# Side-chain swaps in an antibody Fv against a bacterial BolA-family protein

The target is a bacterial transcriptional regulator of the BolA protein family.

Target sequence: MAMQAQEIEDLIRAEFPNAKITITDLAGDGNHYAAEVIDESFKGKNRVQQQRAVYAALKGKMDGSNGELHALALTTKAPD

Starting Fv, numbered sequentially along each chain: VH: EVQLEQSGAELMKPGASVKISCKATGYSITTYFMEWIKQRPGHSLEWIGEILVRSGKTYYNEKVKGKVTFTADASSNTAYMQLSSLTSEDSAVYYCARVHYLGYYWGQGTTLTVSS VL: DIELTQSPATLSVTPGDSVSLSCRASQSVDDFLHWYQQKSHESPRLLIKYADELESGIPSRFSGSGSGTDFTLSINSVETEDFGVYFCQQIKGSPRTFGGGTKLDIK

The two are predicted to dock like this:
Amino acid sequence: MAMQAQEIEDLIRAEFPNAKITITDLAGDGNHYAAEVIDESFKGKNRVQQQRAVYAALKGKMDGSNGELHALALTTKAPD
Amino acid sequence: EVQLEQSGAELMKPGASVKISCKATGYSITTYFMEWIKQRPGHSLEWIGEILVRSGKTYYNEKVKGKVTFTADASSNTAYMQLSSLTSEDSAVYYCARVHYLGYYWGQGTTLTVSS
Amino acid sequence: DIELTQSPATLSVTPGDSVSLSCRASQSVDDFLHWYQQKSHESPRLLIKYADELESGIPSRFSGSGSGTDFTLSINSVETEDFGVYFCQQIKGSPRTFGGGTKLDIK
Repeated sequence: MAMQAQEIEDLIRAEFPNAKITITDLAGDGNHYAAEVIDESFKGKNRVQQQRAVYAALKGKMDGSNGELHALALTTKAPD
Repeated sequence: EVQLEQSGAELMKPGASVKISCKATGYSITTYFMEWIKQRPGHSLEWIGEILVRSGKTYYNEKVKGKVTFTADASSNTAYMQLSSLTSEDSAVYYCARVHYLGYYWGQGTTLTVSS
Repeated sequence: DIELTQSPATLSVTPGDSVSLSCRASQSVDDFLHWYQQKSHESPRLLIKYADELESGIPSRFSGSGSGTDFTLSINSVETEDFGVYFCQQIKGSPRTFGGGTKLDIK
């Protein structure tokens, strides 16, 4: 079974407790997700820095035989 | 400002148990993971594990399974690590650390000496 | 466990020298590698996170590079306050692991 949306959100919130997190099940299959993470800590950080911090928060649980990026489409930004 | 203040040095006999405290100021311990790290004299740093106090989730290094227990008290803003069945291999400096994308804070360390 | 091998074990330098310290992982850790400095009787201090991101408050003479299995910490123009032991740590796998350290001595 693929990782559930609530599990993804819980891991991200443990690292970014005040973030606005939106998880979308892209195919309805519990297997491919999009995540948008908006957090104050992203101010002054480029996209690579932001995204690798979010991926690190997942503690390797999105790693798969086809590569972790296929399971999660990630958007990060600082709040407006 | 964030600070982690650990309990003082401990001298213990083999077979005993000890509980090391880590009091946080400047933030609530329920918010972030608290990590625990061991450093034996002449050895590198060894990750023991971590606790997320809000959820009660703990992650232990397999090498310390059954030896170590993490707890926390939100009202005193203090995390604890208990070590049981002490042996000389447990003699080390133990650190608590808050690991977070915006900052890494370490306690001052607690020296544990186990000798007969 | 993912092993980290640091070299050299000890490096003696004169202030003003530039140095590079190596950390090699037994398997890819992508860029999930941190560098710490530890002075005698002190807790570790984070220098570099995610292989190349300088932590706030750390002098710009420190820099990090590498990805996958080979990583380097560079110090341009070493100062006397830089002596101590340097550790790498990987955070890709569980358990998180540290290298054995490189001791930077003043010649």

Every structure and binding effect here comes from computational prediction, and none is measured.

## Trial 1: light p.Lys92Gly

The interface with the target after light p.Lys92Gly is predicted to be more stable. Light Lys92, in CDR-L3, forms a salt bridge with target Asp63, whereas glycine only grazes target Lys59.

The antibody also shifts on the target. Heavy Glu50 trades its salt bridge with target Lys59 for one with Lys61, and heavy Phe33 leaves Lys59 to rest against target Leu11 and Lys61. Light Arg96 no longer sits close to the like charge of Lys59. Removing a long side chain may allow a better overall fit, worth more than the lost salt bridge. The swap is carried forward.

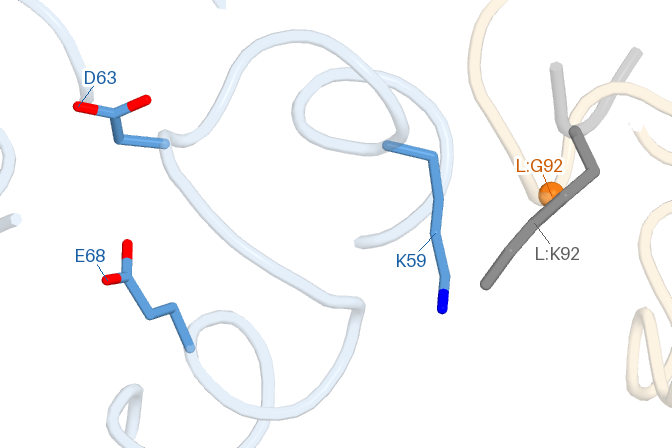
Light p.Lys92Gly is shown with the old residue in gray, the new one in orange, and target Lys59, Asp63 and Glu68 in blue. The close-ups each come from a single predicted structure, whose polar contacts are dashed; some don't hold up in repeat predictions, and the text doesn't count them.

## Trial 2: heavy p.Leu102Ile

The heavy p.Leu102Ile variant's affinity is estimated to be lower than that of the best design so far. Heavy Leu102, in CDR-H3, lies against target Ser41, which isoleucine scarcely reaches. Elsewhere, heavy Arg54 loses a hydrogen bond to the backbone of target Asp10.

The two side chains are equally large and similarly hydrophobic, but isoleucine branches closer to the backbone. That shape may fit less well in the present setting, and leucine stays.

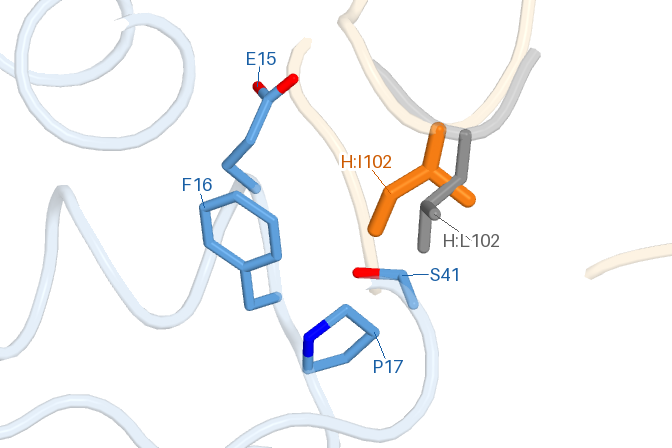
Heavy p.Leu102Ile is shown with target Glu15, Phe16, Pro17 and Ser41.

## Trial 3: light p.Asp52Glu

The light p.Asp52Glu variant is expected to bind less tightly than the best design so far. Light Asp52, in CDR-L2, forms a salt bridge with Arg52 on a target helix. With glutamate, the model cannot place the antibody reliably, so the new contacts are unknown.

Glutamate keeps the negative charge but carries it one carbon further out. The result suggests that length matters here as well as charge, and aspartate is retained.

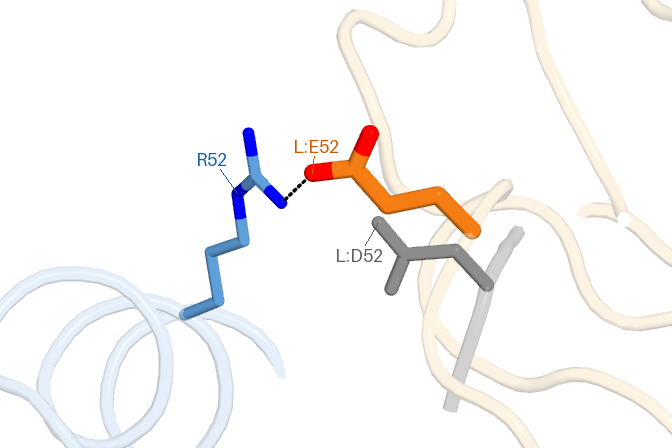
Light p.Asp52Glu is shown with target Arg52.

## Trial 4: light p.Asp30Ser

After light p.Asp30Ser, the modelled interface is much less stable. Light Asp30, in CDR-L1, makes only marginal contact with target Lys59, and the serine variant yields no trustworthy binding arrangement.

So faint a contact does not explain so large a loss. Aspartate may attract the lysine from a distance or help shape its own loop, but both are conjectures. The swap is dropped.

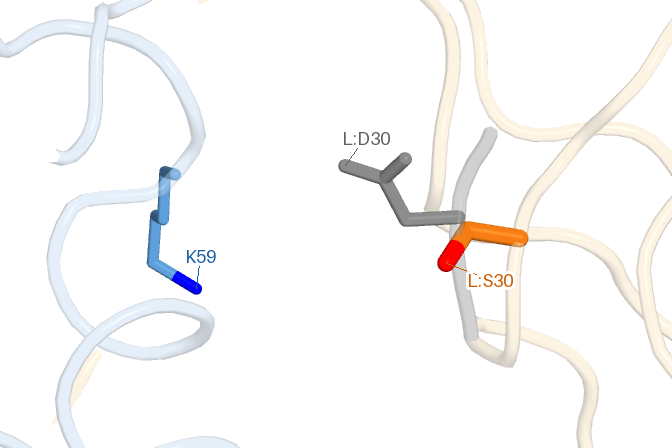
Light p.Asp30Ser is shown with target Lys59.

## Trial 5: light p.Tyr50Leu

Estimated affinity is higher with light p.Tyr50Leu than for the best design so far. Light Tyr50, in CDR-L2, lies across Arg52, Ala53 and Ala56 of a target helix. Leucine gives up Ala56, stays against the other two, and forms a hydrogen bond from its backbone to target Arg52.

A smaller hydrophobic side chain may settle more comfortably on this surface than a broad ring, bringing the backbone within reach of the arginine. Leucine joins light Gly92 in the best design so far.

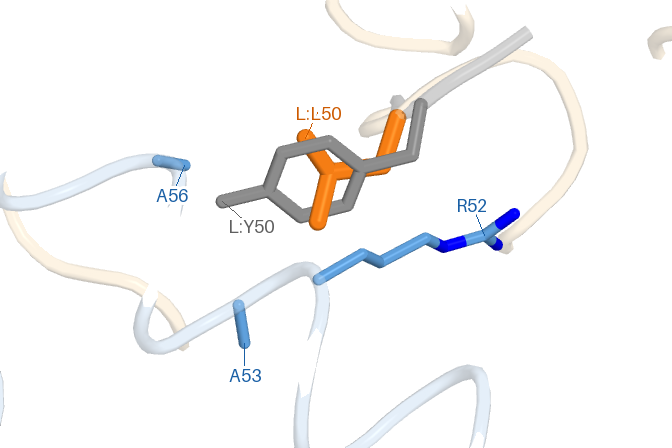
Light p.Tyr50Leu is shown with target Arg52, Ala53 and Ala56.

## Trial 6: heavy p.Leu102Ile

Now made alongside light Leu50, heavy p.Leu102Ile is predicted to bind about as well as the best design so far. This time isoleucine rests on target Ser41 just as leucine does.

The preserved contact fits the neutral result. Comparison with trial 2 suggests that a swap's effect can depend on the rest of the design, even on the other chain. With no gain, heavy Leu102 remains.

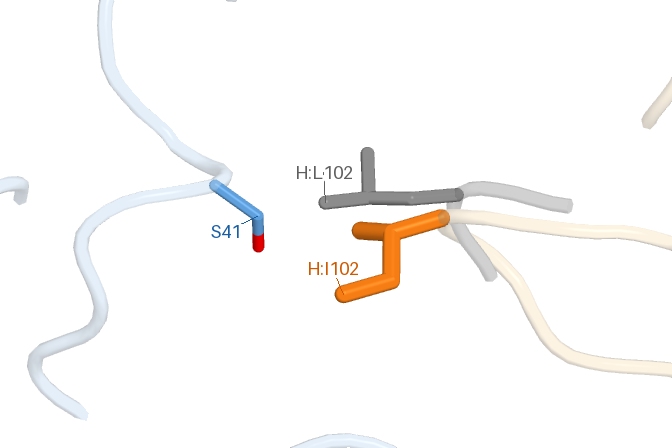
Heavy p.Leu102Ile is shown with target Ser41.

## Trial 7: light p.Gly92Ile

Light p.Gly92Ile leaves an interface that is computed to be far less stable. Light Gly92 just brushes target Lys59 and Asp63, and with isoleucine the position of the antibody becomes uncertain.

Glycine takes little room and permits backbone angles that a branched residue resists. Since it also outperforms lysine here, space or flexibility in CDR-L3 seems more valuable than side-chain contact. Glycine is kept.

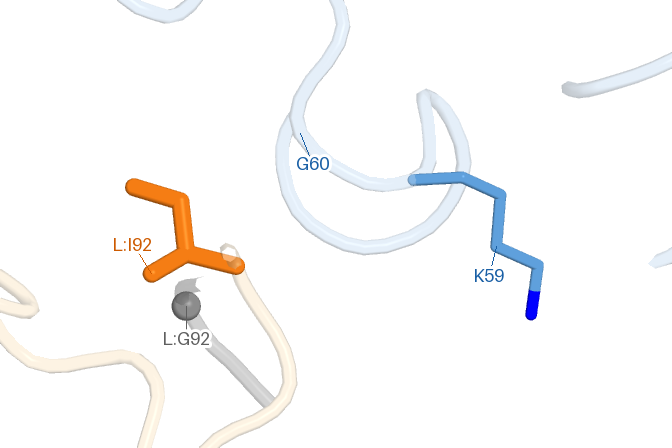
Light p.Gly92Ile is shown with target Lys59 and Gly60.

## Trial 8: heavy p.Tyr101Arg

The heavy p.Tyr101Arg variant's affinity is estimated to be far below that of the best design so far. Heavy Tyr101, in CDR-H3, hydrogen-bonds through its backbone to target Glu15 and nestles against Glu15, Phe16 and Ala53.

Arginine keeps the contact with target Phe16, hydrogen-bonds to Ser41 and the Glu15 backbone, and forms a salt bridge with Asp39. However, it no longer lies against Glu15 or Ala53. Elsewhere, heavy Tyr59 meets target Leu11, while light Glu53 loses its packing against target Arg52. The new polar bonds apparently cannot make up for a well-seated aromatic ring, so tyrosine stays.

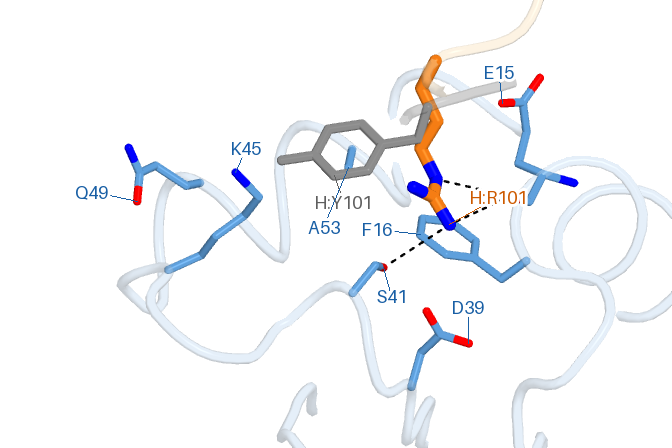
Heavy p.Tyr101Arg is shown with target residues including Glu15, Phe16, Asp39, Ser41 and Ala53.

## Trial 9: heavy p.Tyr32Asp, heavy p.Phe33Tyr and light p.Ser94Asp

The variant combining heavy p.Tyr32Asp, heavy p.Phe33Tyr and light p.Ser94Asp is expected to bind much less tightly than the best design so far. Before the swaps, heavy Tyr32 in CDR-H1 covers target Pro17, and heavy Phe33 contacts target Leu11, Ala14 and Lys61. Light Ser94, in CDR-L3, lies against target Gly60.

Afterward, the antibody sits differently on the target. Neither aspartate holds a lasting contact, and heavy Tyr33 meets target Arg47 instead. Added charge and polarity may suit these largely nonpolar contacts poorly, though no single swap can be blamed. None is kept.

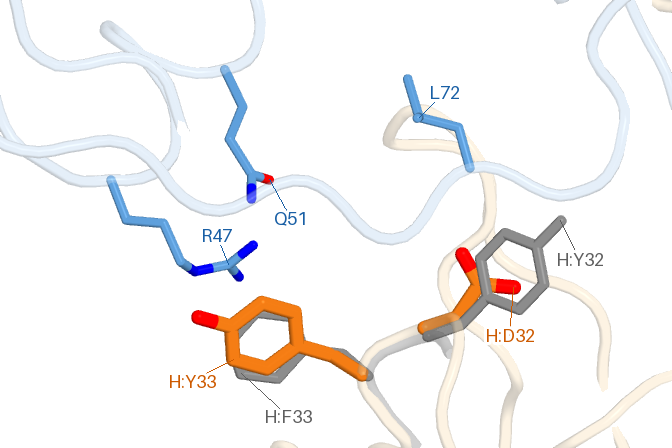
Heavy p.Phe33Tyr and p.Tyr32Asp are shown with target Arg47, Gln51 and Leu72, with the old binder laid onto the new pose.

## Trial 10: heavy p.Tyr101Ile

The predicted interface after heavy p.Tyr101Ile is much less stable. Tyrosine's contacts with target Glu15, Phe16 and Ala53 give way to a complex too uncertain to interpret.

Isoleucine is hydrophobic, but shorter than tyrosine and not flat. Taken with the arginine result, this suggests that the site favors the ring's shape and reach over either charge or greasiness alone. Heavy Tyr101 is retained.

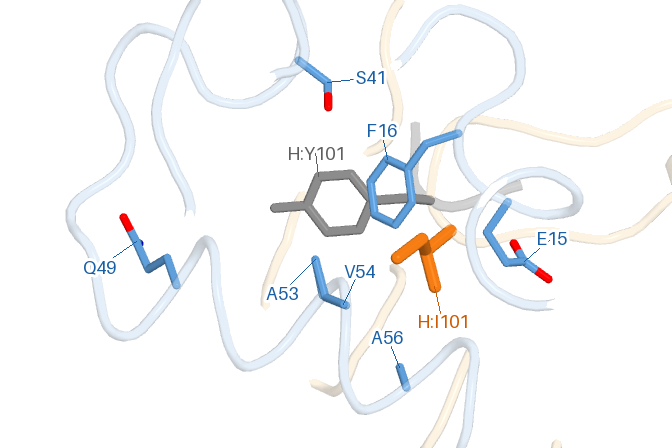
Heavy p.Tyr101Ile is shown with target residues including Glu15, Phe16, Ser41 and Ala53.

## Trial 11: heavy p.His100Ser

With heavy p.His100Ser, estimated affinity rises above that of the best design so far. Heavy His100, in CDR-H3, only skims target Glu15 and Pro17, and serine keeps just a faint touch on Glu15.

The new contact appears two positions along, where heavy Leu102 now rests against target Phe16. Removing a ring that makes little contact may let the loop settle more closely. Serine is carried forward with light Leu50 and Gly92.

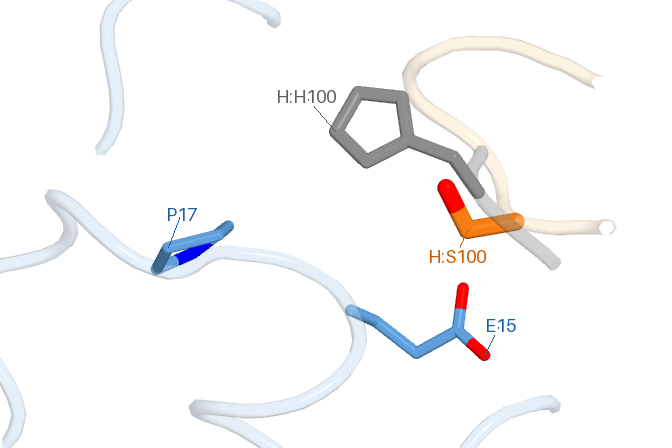
Heavy p.His100Ser is shown with target Glu15 and Pro17.

## Trial 12: heavy p.Tyr32His, p.Leu52Met and p.Ser100Val

Together, heavy p.Tyr32His, p.Leu52Met and p.Ser100Val are predicted to bind far less tightly than the best design so far. Heavy Tyr32 normally rests on target Pro17, heavy Leu52 in CDR-H2 meets target Ala14, and heavy Ser100 grazes target Glu15. The variant has no dependable placement.

The swaps put a smaller ring, a more flexible chain and a branched side chain along one stretch of the target. Any of them could disturb the fit, and their effects cannot be separated. All are dropped.

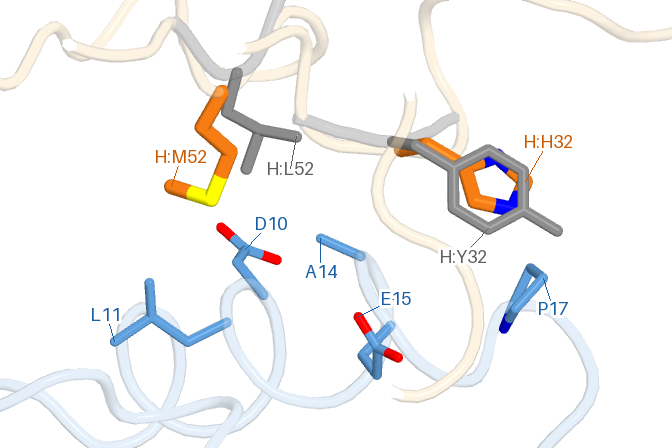
Heavy p.Tyr32His and p.Leu52Met are shown with target Asp10, Leu11, Ala14, Glu15 and Pro17.

## Trial 13: heavy p.Tyr59Phe

The modelled interface after heavy p.Tyr59Phe is about as stable as before. At this CDR-H2 position, both rings lie against Lys61 in a target loop.

Phenylalanine lacks only tyrosine's hydroxyl, so that group seems to contribute little here. The best design so far keeps tyrosine.

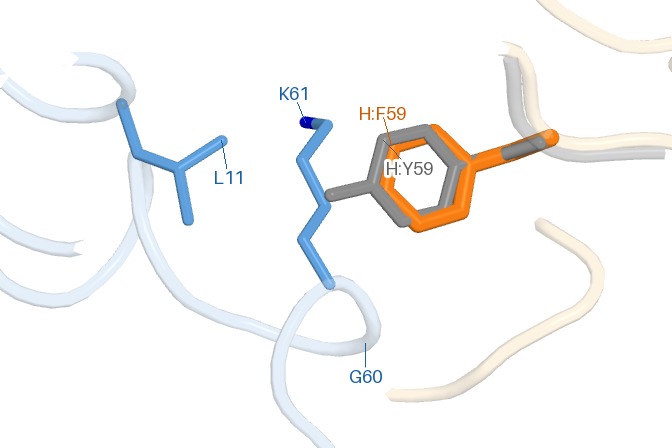
Heavy p.Tyr59Phe is shown with target Leu11, Gly60 and Lys61.

## Trial 14: light p.Gly92Ile

With heavy Ser100 now present, light p.Gly92Ile gives a lower estimated affinity than the best design so far. Where glycine merely brushes target Lys59 and Asp63, isoleucine presses against Lys59. Heavy Leu102 also gains contact with target Pro17.

The loss is milder than in trial 7, but the added contacts do not explain it. A cost in crowding or loop strain would fit both results. Light Gly92 stays.

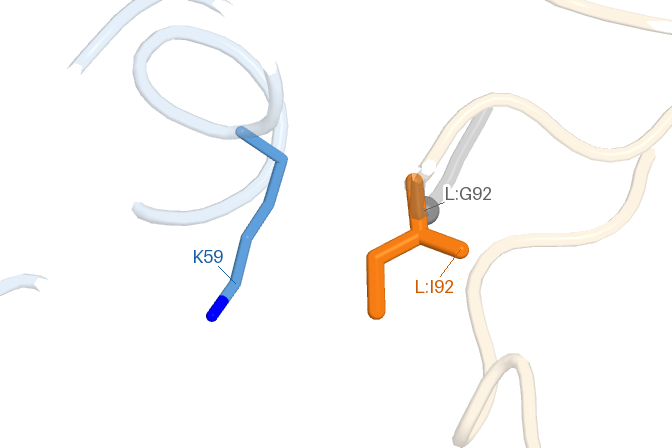
Light p.Gly92Ile is shown with target Lys59.

## Trial 15: heavy p.Val99Pro, heavy p.Leu102Ile and light p.Gly93Glu

The variant with heavy p.Val99Pro, heavy p.Leu102Ile and light p.Gly93Glu is expected to bind more tightly than the best design so far. In CDR-H3, heavy Val99 faintly contacts target Glu15, while proline faintly contacts Ala14. Heavy Leu102 lies on target Phe16, and isoleucine lies on Pro17. Light position 93, in CDR-L3, has no persistent target contact with either residue.

Nearby, heavy Ser100 gains a hydrogen bond to the backbone of target Ala14, and heavy Thr31 meets target Arg13. Heavy Leu52 moves from target Ala14 to Asp10, while heavy Arg54 loses its hydrogen bond to the Asp10 backbone.

Proline restricts the backbone and may hold CDR-H3 in a useful shape, but no swap can be credited alone. Isoleucine by itself brought no gain in earlier designs. All three swaps are kept.

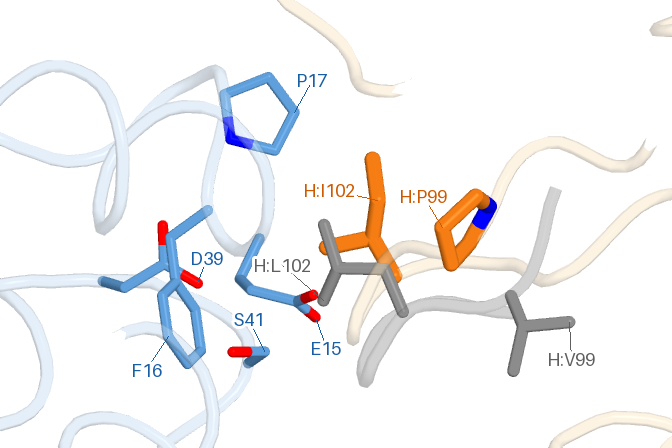
Heavy p.Leu102Ile and p.Val99Pro are shown with target Glu15, Phe16, Pro17, Asp39 and Ser41.

## The resulting design

The best design overall carries heavy p.Val99Pro, p.His100Ser and p.Leu102Ile, with light p.Tyr50Leu, p.Lys92Gly and p.Gly93Glu. It is predicted to bind far better than the starting Fv, and its interface is modelled with confidence.

Final sequence: VH: EVQLEQSGAELMKPGASVKISCKATGYSITTYFMEWIKQRPGHSLEWIGEILVRSGKTYYNEKVKGKVTFTADASSNTAYMQLSSLTSEDSAVYYCARPSYIGYYWGQGTTLTVSS VL: DIELTQSPATLSVTPGDSVSLSCRASQSVDDFLHWYQQKSHESPRLLIKLADELESGIPSRFSGSGSGTDFTLSINSVETEDFGVYFCQQIGESPRTFGGGTKLDIK

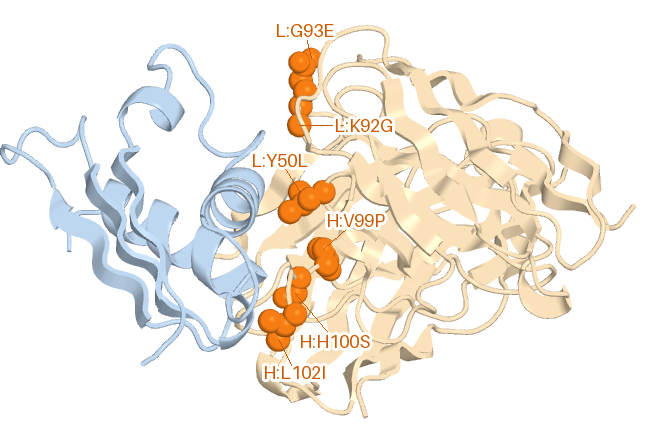
The whole final complex is shown with the target in pale blue, the binder in pale orange, and side chains that differ from the start as orange spheres.

## What this target wants from a binder

Around target Ala14 to Pro17, the predictions favor close packing and hydrogen bonds to the backbone. Heavy Tyr101 is central, lying against target Glu15, Phe16, Ser41 and Ala53, and neither arginine nor isoleucine replaces it well. Beside it, small, polar heavy Ser100 bonds to the backbone of target Ala14 and Glu15. Heavy Tyr32 and Ile102 cover target Pro17, while heavy Phe33 spans target Leu11, Ala14 and Lys61.

Around target Arg52, they favor acidic partners and a moderately sized hydrophobic side chain. Light Asp31, Asp52 and Glu53 form salt bridges with the arginine, and light Glu53 also pairs with target Lys45. Light Leu50 fits against this helix, with light Phe32 covering target Tyr55, Ala56 and Lys59. Target Lys61 pairs with heavy Glu50 and accepts either tyrosine or phenylalanine at heavy position 59.

The predictions argue against lengthening light Asp52, replacing light Asp30 with serine, or putting a bulky residue in place of light Gly92. They also disfavor both combinations that alter heavy Tyr32, although its own share is unknown. Overall, they favor keeping the well-seated rings and charge pairs while trimming side chains that may keep the loops from settling.